Substitutions in a minibinder designed against 3-dehydroquinate dehydratase

Target sequence: MKILVLQGPNLNLLGVRSARSGERLTLDKLNKALRRHVRNTAVELKILQTHKEYIALNFIQRNRNRADGLLLIPMSWARYNWTLEETLSLVKLPTAIVYFDDPYDFGTSEKNSILSNVATKSITGPPMEACINALNHIIDHCSN

Starting binder sequence: GPYPGETPSEREYRLDQLAEDHGLYEAFDQLVDDARAAGQPDLAAVFQQMKDFIRDNGLQEELKALLQ

The site spans a target strand from Glu44 to Thr50, the loop bearing Lys52, and nearby helices presenting Arg35, Ile55 and Phe59. Helix 1 of the 68-residue binder lies along the strand, while helix 3 meets target Arg35 and Arg39. All structures and binding effects described here are inferred by computation, not observed in experiments. Each design is built from the working design, the best so far, and compared with it. All substitutions are in the binder.

The design p.Glu10Tyr + p.Glu12Asp is expected to be a much weaker binder. In helix 1, Glu10 hydrogen-bonds to target Thr50, lies against Ile55 and forms a salt bridge with Lys52, whereas binder Glu12 has no steady partner. The variant cannot be placed reliably. Loss of the charge at position 10 is a plausible cause, though neither change is tested alone.

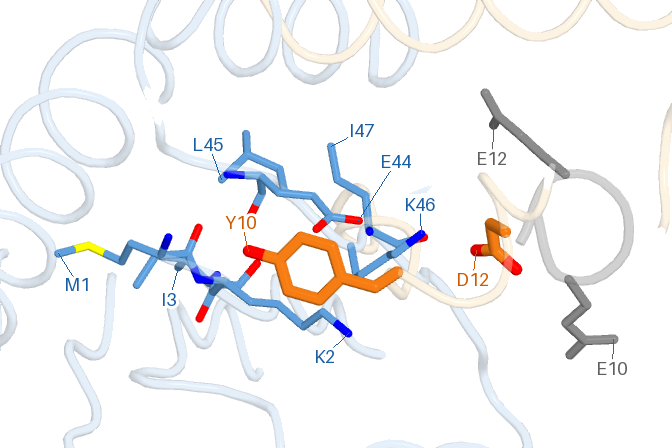
p.Glu10Tyr + p.Glu12Asp laid onto the earlier pose near target Met1 to Ile3 and Glu44 to Ile47, with old side chains gray, new ones orange and target residues blue. Each close-up shows one of several predicted models, with close polar atoms joined by dashes; some don't hold up in repeat predictions, and the text doesn't count them.

With p.Glu6Met + p.Glu20Arg, a much weaker binder is expected. Loop residue Glu6 only grazes target Lys52, while Glu20 in helix 1 pairs with target Lys46 despite the nearby negative Glu44. Charge reversal would forfeit that pairing, and no dependable pose emerges to show a replacement.

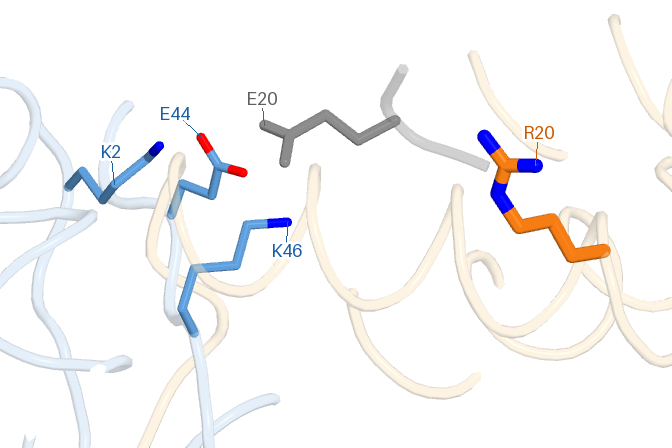
p.Glu20Arg laid onto the earlier pose, with target Lys2, Glu44 and Lys46.

The combination p.Gln17Glu + p.Glu20Arg + p.Arg36Glu is expected to make a weaker binder. Besides reversing position 20, it alters Gln17 in helix 1 and Arg36 in helix 2, which hydrogen-bond to target Lys46 and Asn40, respectively. The pose is too uncertain for contacts to explain the result.

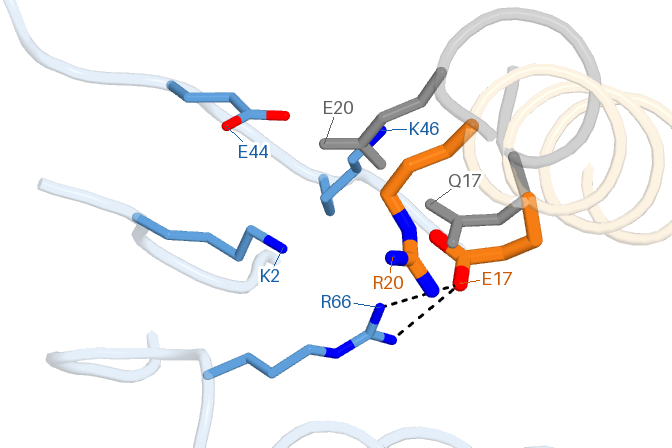
p.Glu20Arg and p.Gln17Glu, with target Lys2, Glu44, Lys46 and Arg66.

For p.Gly5Asp + p.Gln48Tyr, the expectation is a stronger binder. Loop position 5 keeps its backbone hydrogen bond to target Lys52, and Tyr48 in helix 3 rests against target Arg39, as glutamine did. Binder Ser9 loses its bond to the target Gln49 backbone. An aromatic ring may suit arginine better, and aspartate may suit the positive surroundings, but their effects cannot be separated. This becomes the working design.

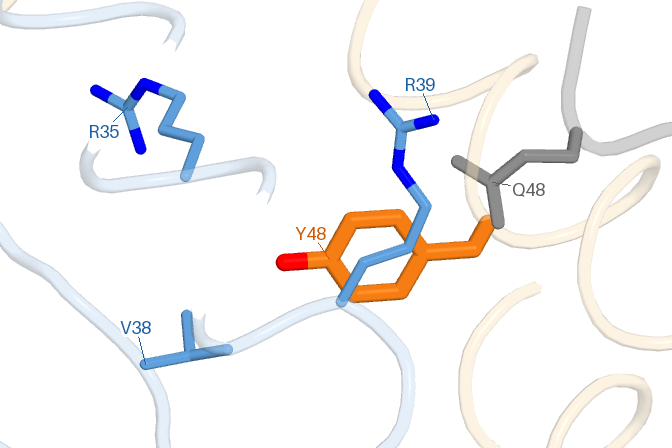
p.Gln48Tyr, with target Arg35, Val38 and Arg39.

A much weaker binder is expected from p.Gln17Asp + p.Arg55Trp + p.Asp56Glu. In helix 3, Arg55 lies against target Arg35 despite their shared charge, and Asp56 skims target Lys32. Aspartate at 17 may be too short for target Lys46, or tryptophan too bulky, but the modelled placement is unreliable.

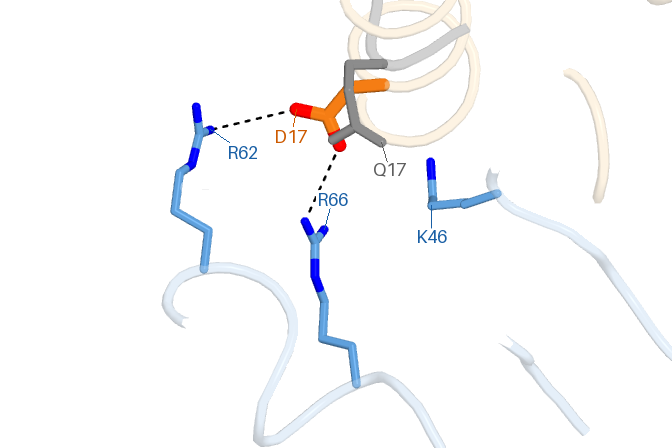
p.Gln17Asp, with target Lys46, Arg62 and Arg66.

The pair p.Glu20Arg + p.Arg36Glu is expected to give a much weaker binder. Arg20 gains a salt bridge to target Glu44 and a hydrogen bond to the Leu45 backbone, but gives up the bridges to Lys2 and Lys46. Glu36 hardly reaches target Asn40 and lacks arginine's bonds to the Arg39 and Thr41 backbone. The pose shifts, and binder Asp52 loses its bridge to target Arg39.

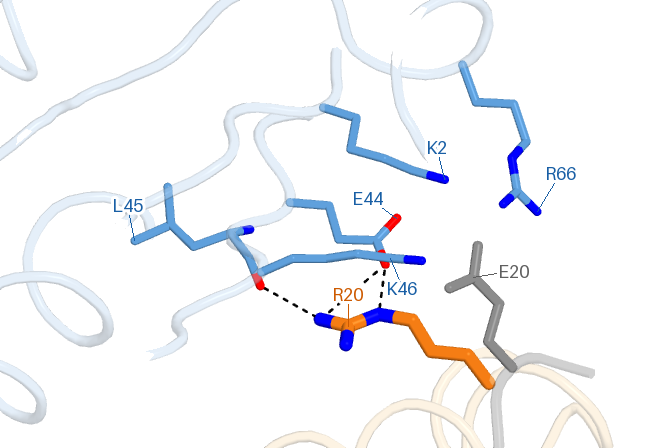
p.Glu20Arg, with target Lys2, Glu44, Leu45 and Lys46.

With p.Glu12Arg + p.Arg55Tyr, the expected result is a weaker binder. Position 12 loses its faint contact with target Arg35, and Tyr55 lies against target Ile47 instead of Arg35, bonding to the Ile47 backbone. Binder Asp21 and Asp56 gain bridges to target Arg62 and Arg35, respectively, while Asp52 loses its bridge to Arg39. These mixed changes do not readily explain the decline.

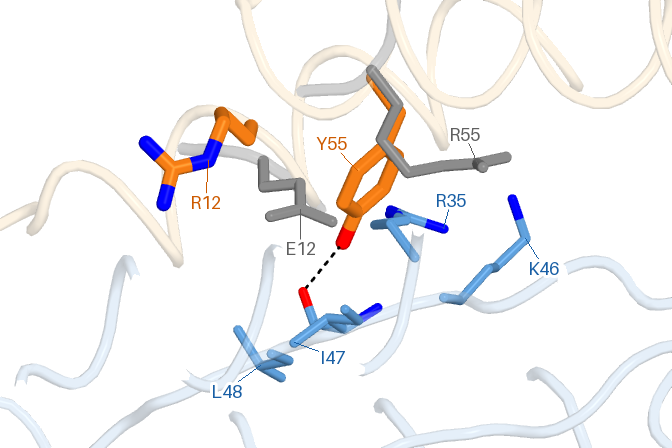
p.Arg55Tyr and p.Glu12Arg, with the old binder laid onto the new pose, near target Arg35 and Lys46 to Leu48.

Applied now alongside Asp5 and Tyr48, p.Gln17Glu + p.Glu20Arg + p.Arg36Glu is expected to yield a stronger binder. Glu17 forms a salt bridge with target Lys46, Arg20 engages target Glu44 and the Leu45 backbone, and Glu36 hydrogen-bonds to target Asn40. Binder Ser9 gains a bond to target Gln49 and Asp56 a bridge to Lys32, although the bridge from Asp52 to Arg39 is lost.

Only Glu17 distinguishes this design from p.Glu20Arg + p.Arg36Glu, so it probably helps by supplying the acidic partner that target Lys46 otherwise loses. The same trio fared poorly in the starting sequence, so background matters too. All three substitutions enter the working design.

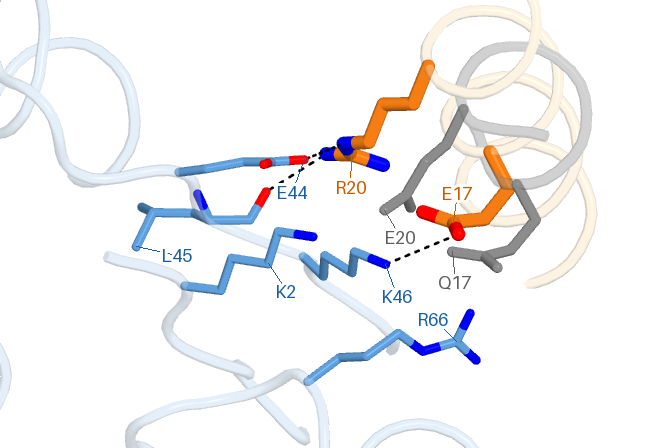
p.Glu20Arg and p.Gln17Glu, with target Glu44, Leu45 and Lys46.

The design p.Tyr13Glu + p.Arg20Gln + p.Tyr48Gln is expected to be a much weaker binder. Tyr13 in helix 1 covers target Leu48 and Phe59, a hydrophobic patch ill suited to glutamate. The charge facing target Glu44 and the ring against Arg39 also disappear, and the model settles on no credible pose.

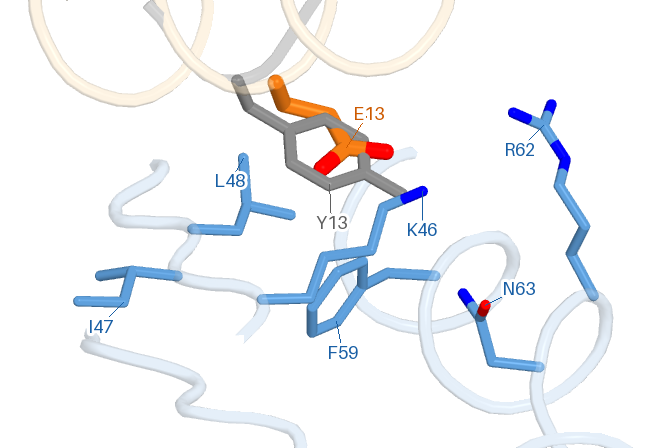
p.Tyr13Glu, with target Leu48, Phe59, Arg62 and Asn63.

From p.Arg20Asn + p.Tyr48Val + p.Asp56Pro, a much weaker binder is expected. Shorter side chains replace those reaching target Glu44 and Arg39. Proline cannot keep the bridge to target Lys32 and may distort helix 3. With the pose undetermined, the causes remain unresolved.

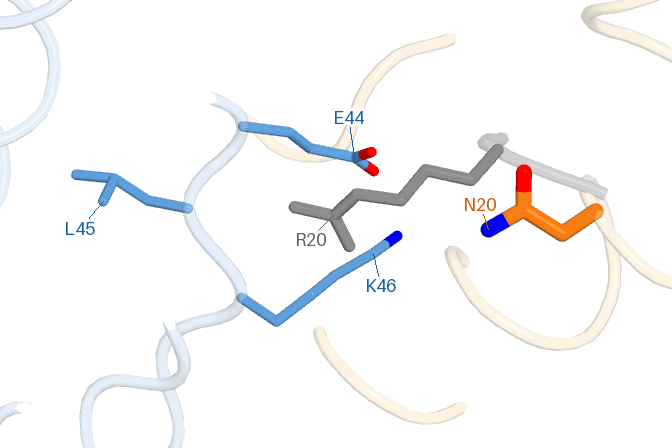
p.Arg20Asn, with target Glu44, Leu45 and Lys46.

For p.Glu10Asp + p.Tyr48Glu, the prediction is a much weaker binder. Aspartate keeps the charge but may fall short of target Thr50 and Lys52. Glutamate at 48 could in principle pair with target Arg39, but lacks tyrosine's flat face. No trustworthy placement confirms either idea.

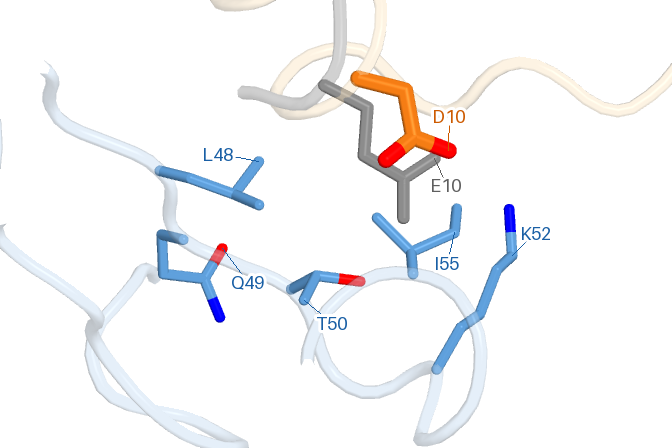
p.Glu10Asp laid onto the earlier pose, with target Thr50, Lys52 and Ile55.

Combining p.Glu10Val + p.Arg20Gln is expected to produce a much weaker binder. These neutral residues cannot form the salt bridges to target Lys52 and Glu44, which may anchor opposite ends of helix 1. The variant's position on the target is uncertain.

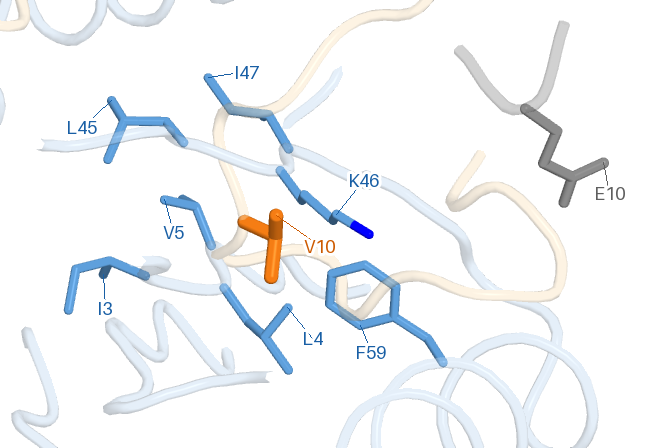
p.Glu10Val laid onto the earlier pose, with target Ile3 to Val5, Leu45 to Ile47 and Phe59.

The design p.His22Phe + p.Gln30Arg is expected to be a stronger binder. Neither position, in helices 1 and 2 respectively, touches the target steadily before or after. Binder Tyr48 gains a hydrogen bond to the target Arg36 backbone, so an indirect effect through the binder's fold is possible but unproven. Both substitutions join the working design.

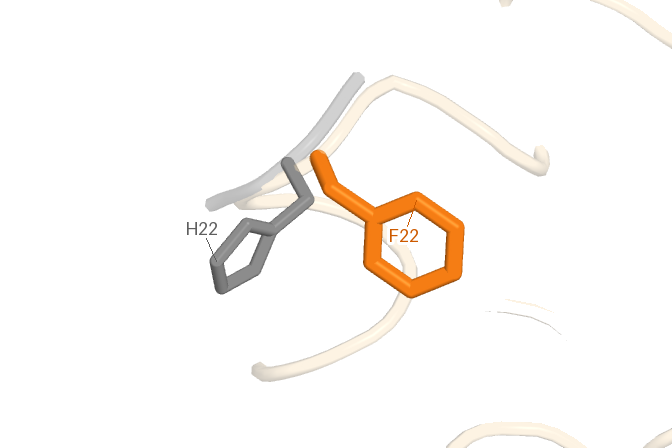
p.His22Phe, with no target residue close enough to be drawn.

With p.Ser9Asp + p.Asp52Gln, a much weaker binder is expected. Ser9 in helix 1 sits against target Gln49 and hydrogen-bonds to it, while Asp52 in helix 3 rests on target Lys32. Aspartate at 9 may crowd its partner, and glutamine removes an acid from a basic surface. No reliable pose results.

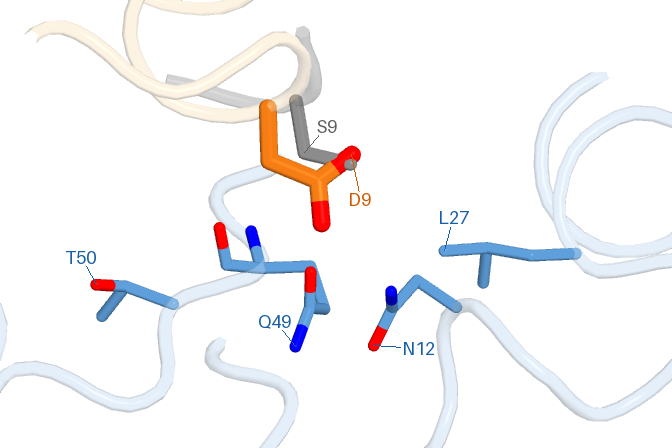
p.Ser9Asp laid onto the earlier pose, with target Asn12, Leu27, Gln49 and Thr50.

The set p.Ser9Asp + p.Tyr48Gln + p.Asp52Gln is expected to be a much weaker binder. It additionally removes the tyrosine that bonds to the target Arg35 and Arg36 backbone. Placement is again uncertain, and because the other two changes already fare badly, this reveals little about position 48.

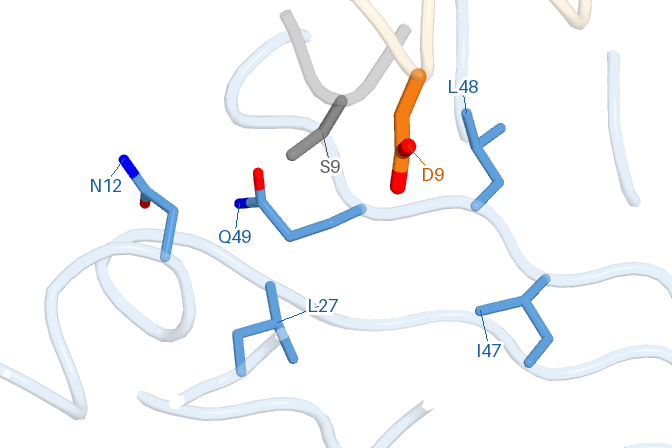
p.Ser9Asp, with target Asn12, Leu27 and Ile47 to Gln49.

For p.Arg20Asn + p.Asp52Trp, the expected outcome is a much weaker binder. Asn20 only brushes target Glu44 and Lys46, losing arginine's salt bridge and backbone bond. Trp52 lies against target Arg35 instead of Lys32, and binder Glu36 loses its bridge to target Arg39. A hydrogen bond gained between binder Tyr13 and target Asn63 apparently cannot compensate.

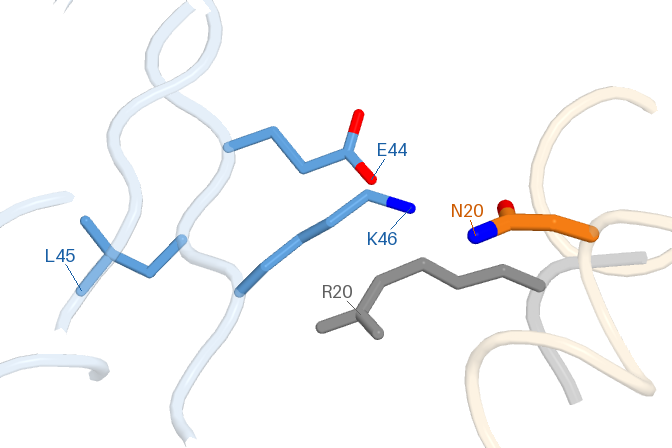
p.Arg20Asn, with target Glu44, Leu45 and Lys46.

A weaker binder is expected from p.Glu36Pro + p.Asp52Gly. Neither new residue holds a steady contact, so the bridge to target Arg39 and the contact with Lys32 vanish. Binder Tyr48 also loses its bond to the target Arg35 backbone. Proline and glycine may additionally loosen their helices.

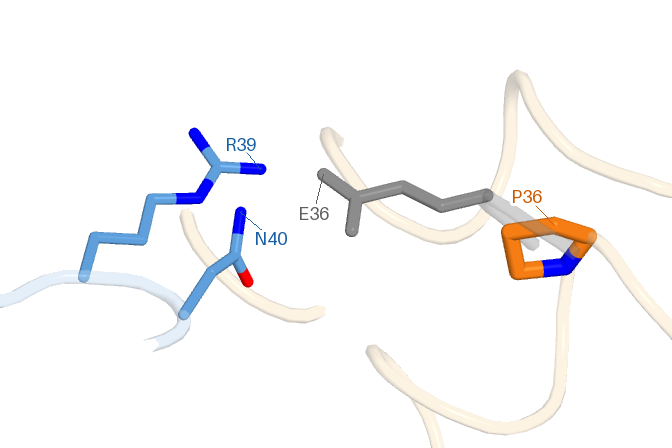
p.Glu36Pro, with target Arg39 and Asn40.

The best design overall carries p.Gly5Asp + p.Gln17Glu + p.Glu20Arg + p.His22Phe + p.Gln30Arg + p.Arg36Glu + p.Gln48Tyr. It is expected to be a much stronger binder than the starting design, and its interface is modelled with confidence.

Final binder sequence: GPYPDETPSEREYRLDELARDFGLYEAFDRLVDDAEAAGQPDLAAVFYQMKDFIRDNGLQEELKALLQ

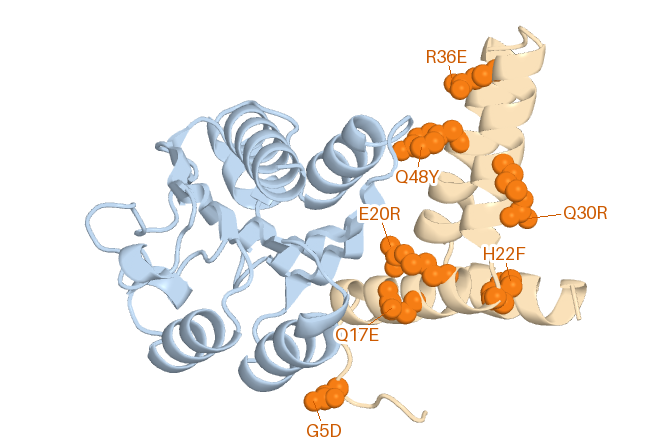
The final complex, with the target pale blue, the binder pale orange and side chains that differ from the start as orange spheres.

On binder helix 1, the predictions favor a small polar Ser9 against target Gln49, a full-length acid at 10 for Thr50 and Lys52, and an aromatic Tyr13 over Leu48 and Phe59. They favor Arg20 facing target Glu44 when Glu17 serves Lys46, in a binder that also carries Asp5 and Tyr48. Toward the target's basic helix and adjoining loop, they favor Tyr48 against Arg39 and acids at binder positions 12, 16, 36, 52 and 56, near target Lys32, Arg35 and Arg39.

The predictions disfavor replacing Glu10, shortening Arg20, reversing position 20 without an acid at 17, and putting proline or glycine at these helical contacts. Because every design combines substitutions, most of these preferences are inferences about groups of residues rather than isolated effects.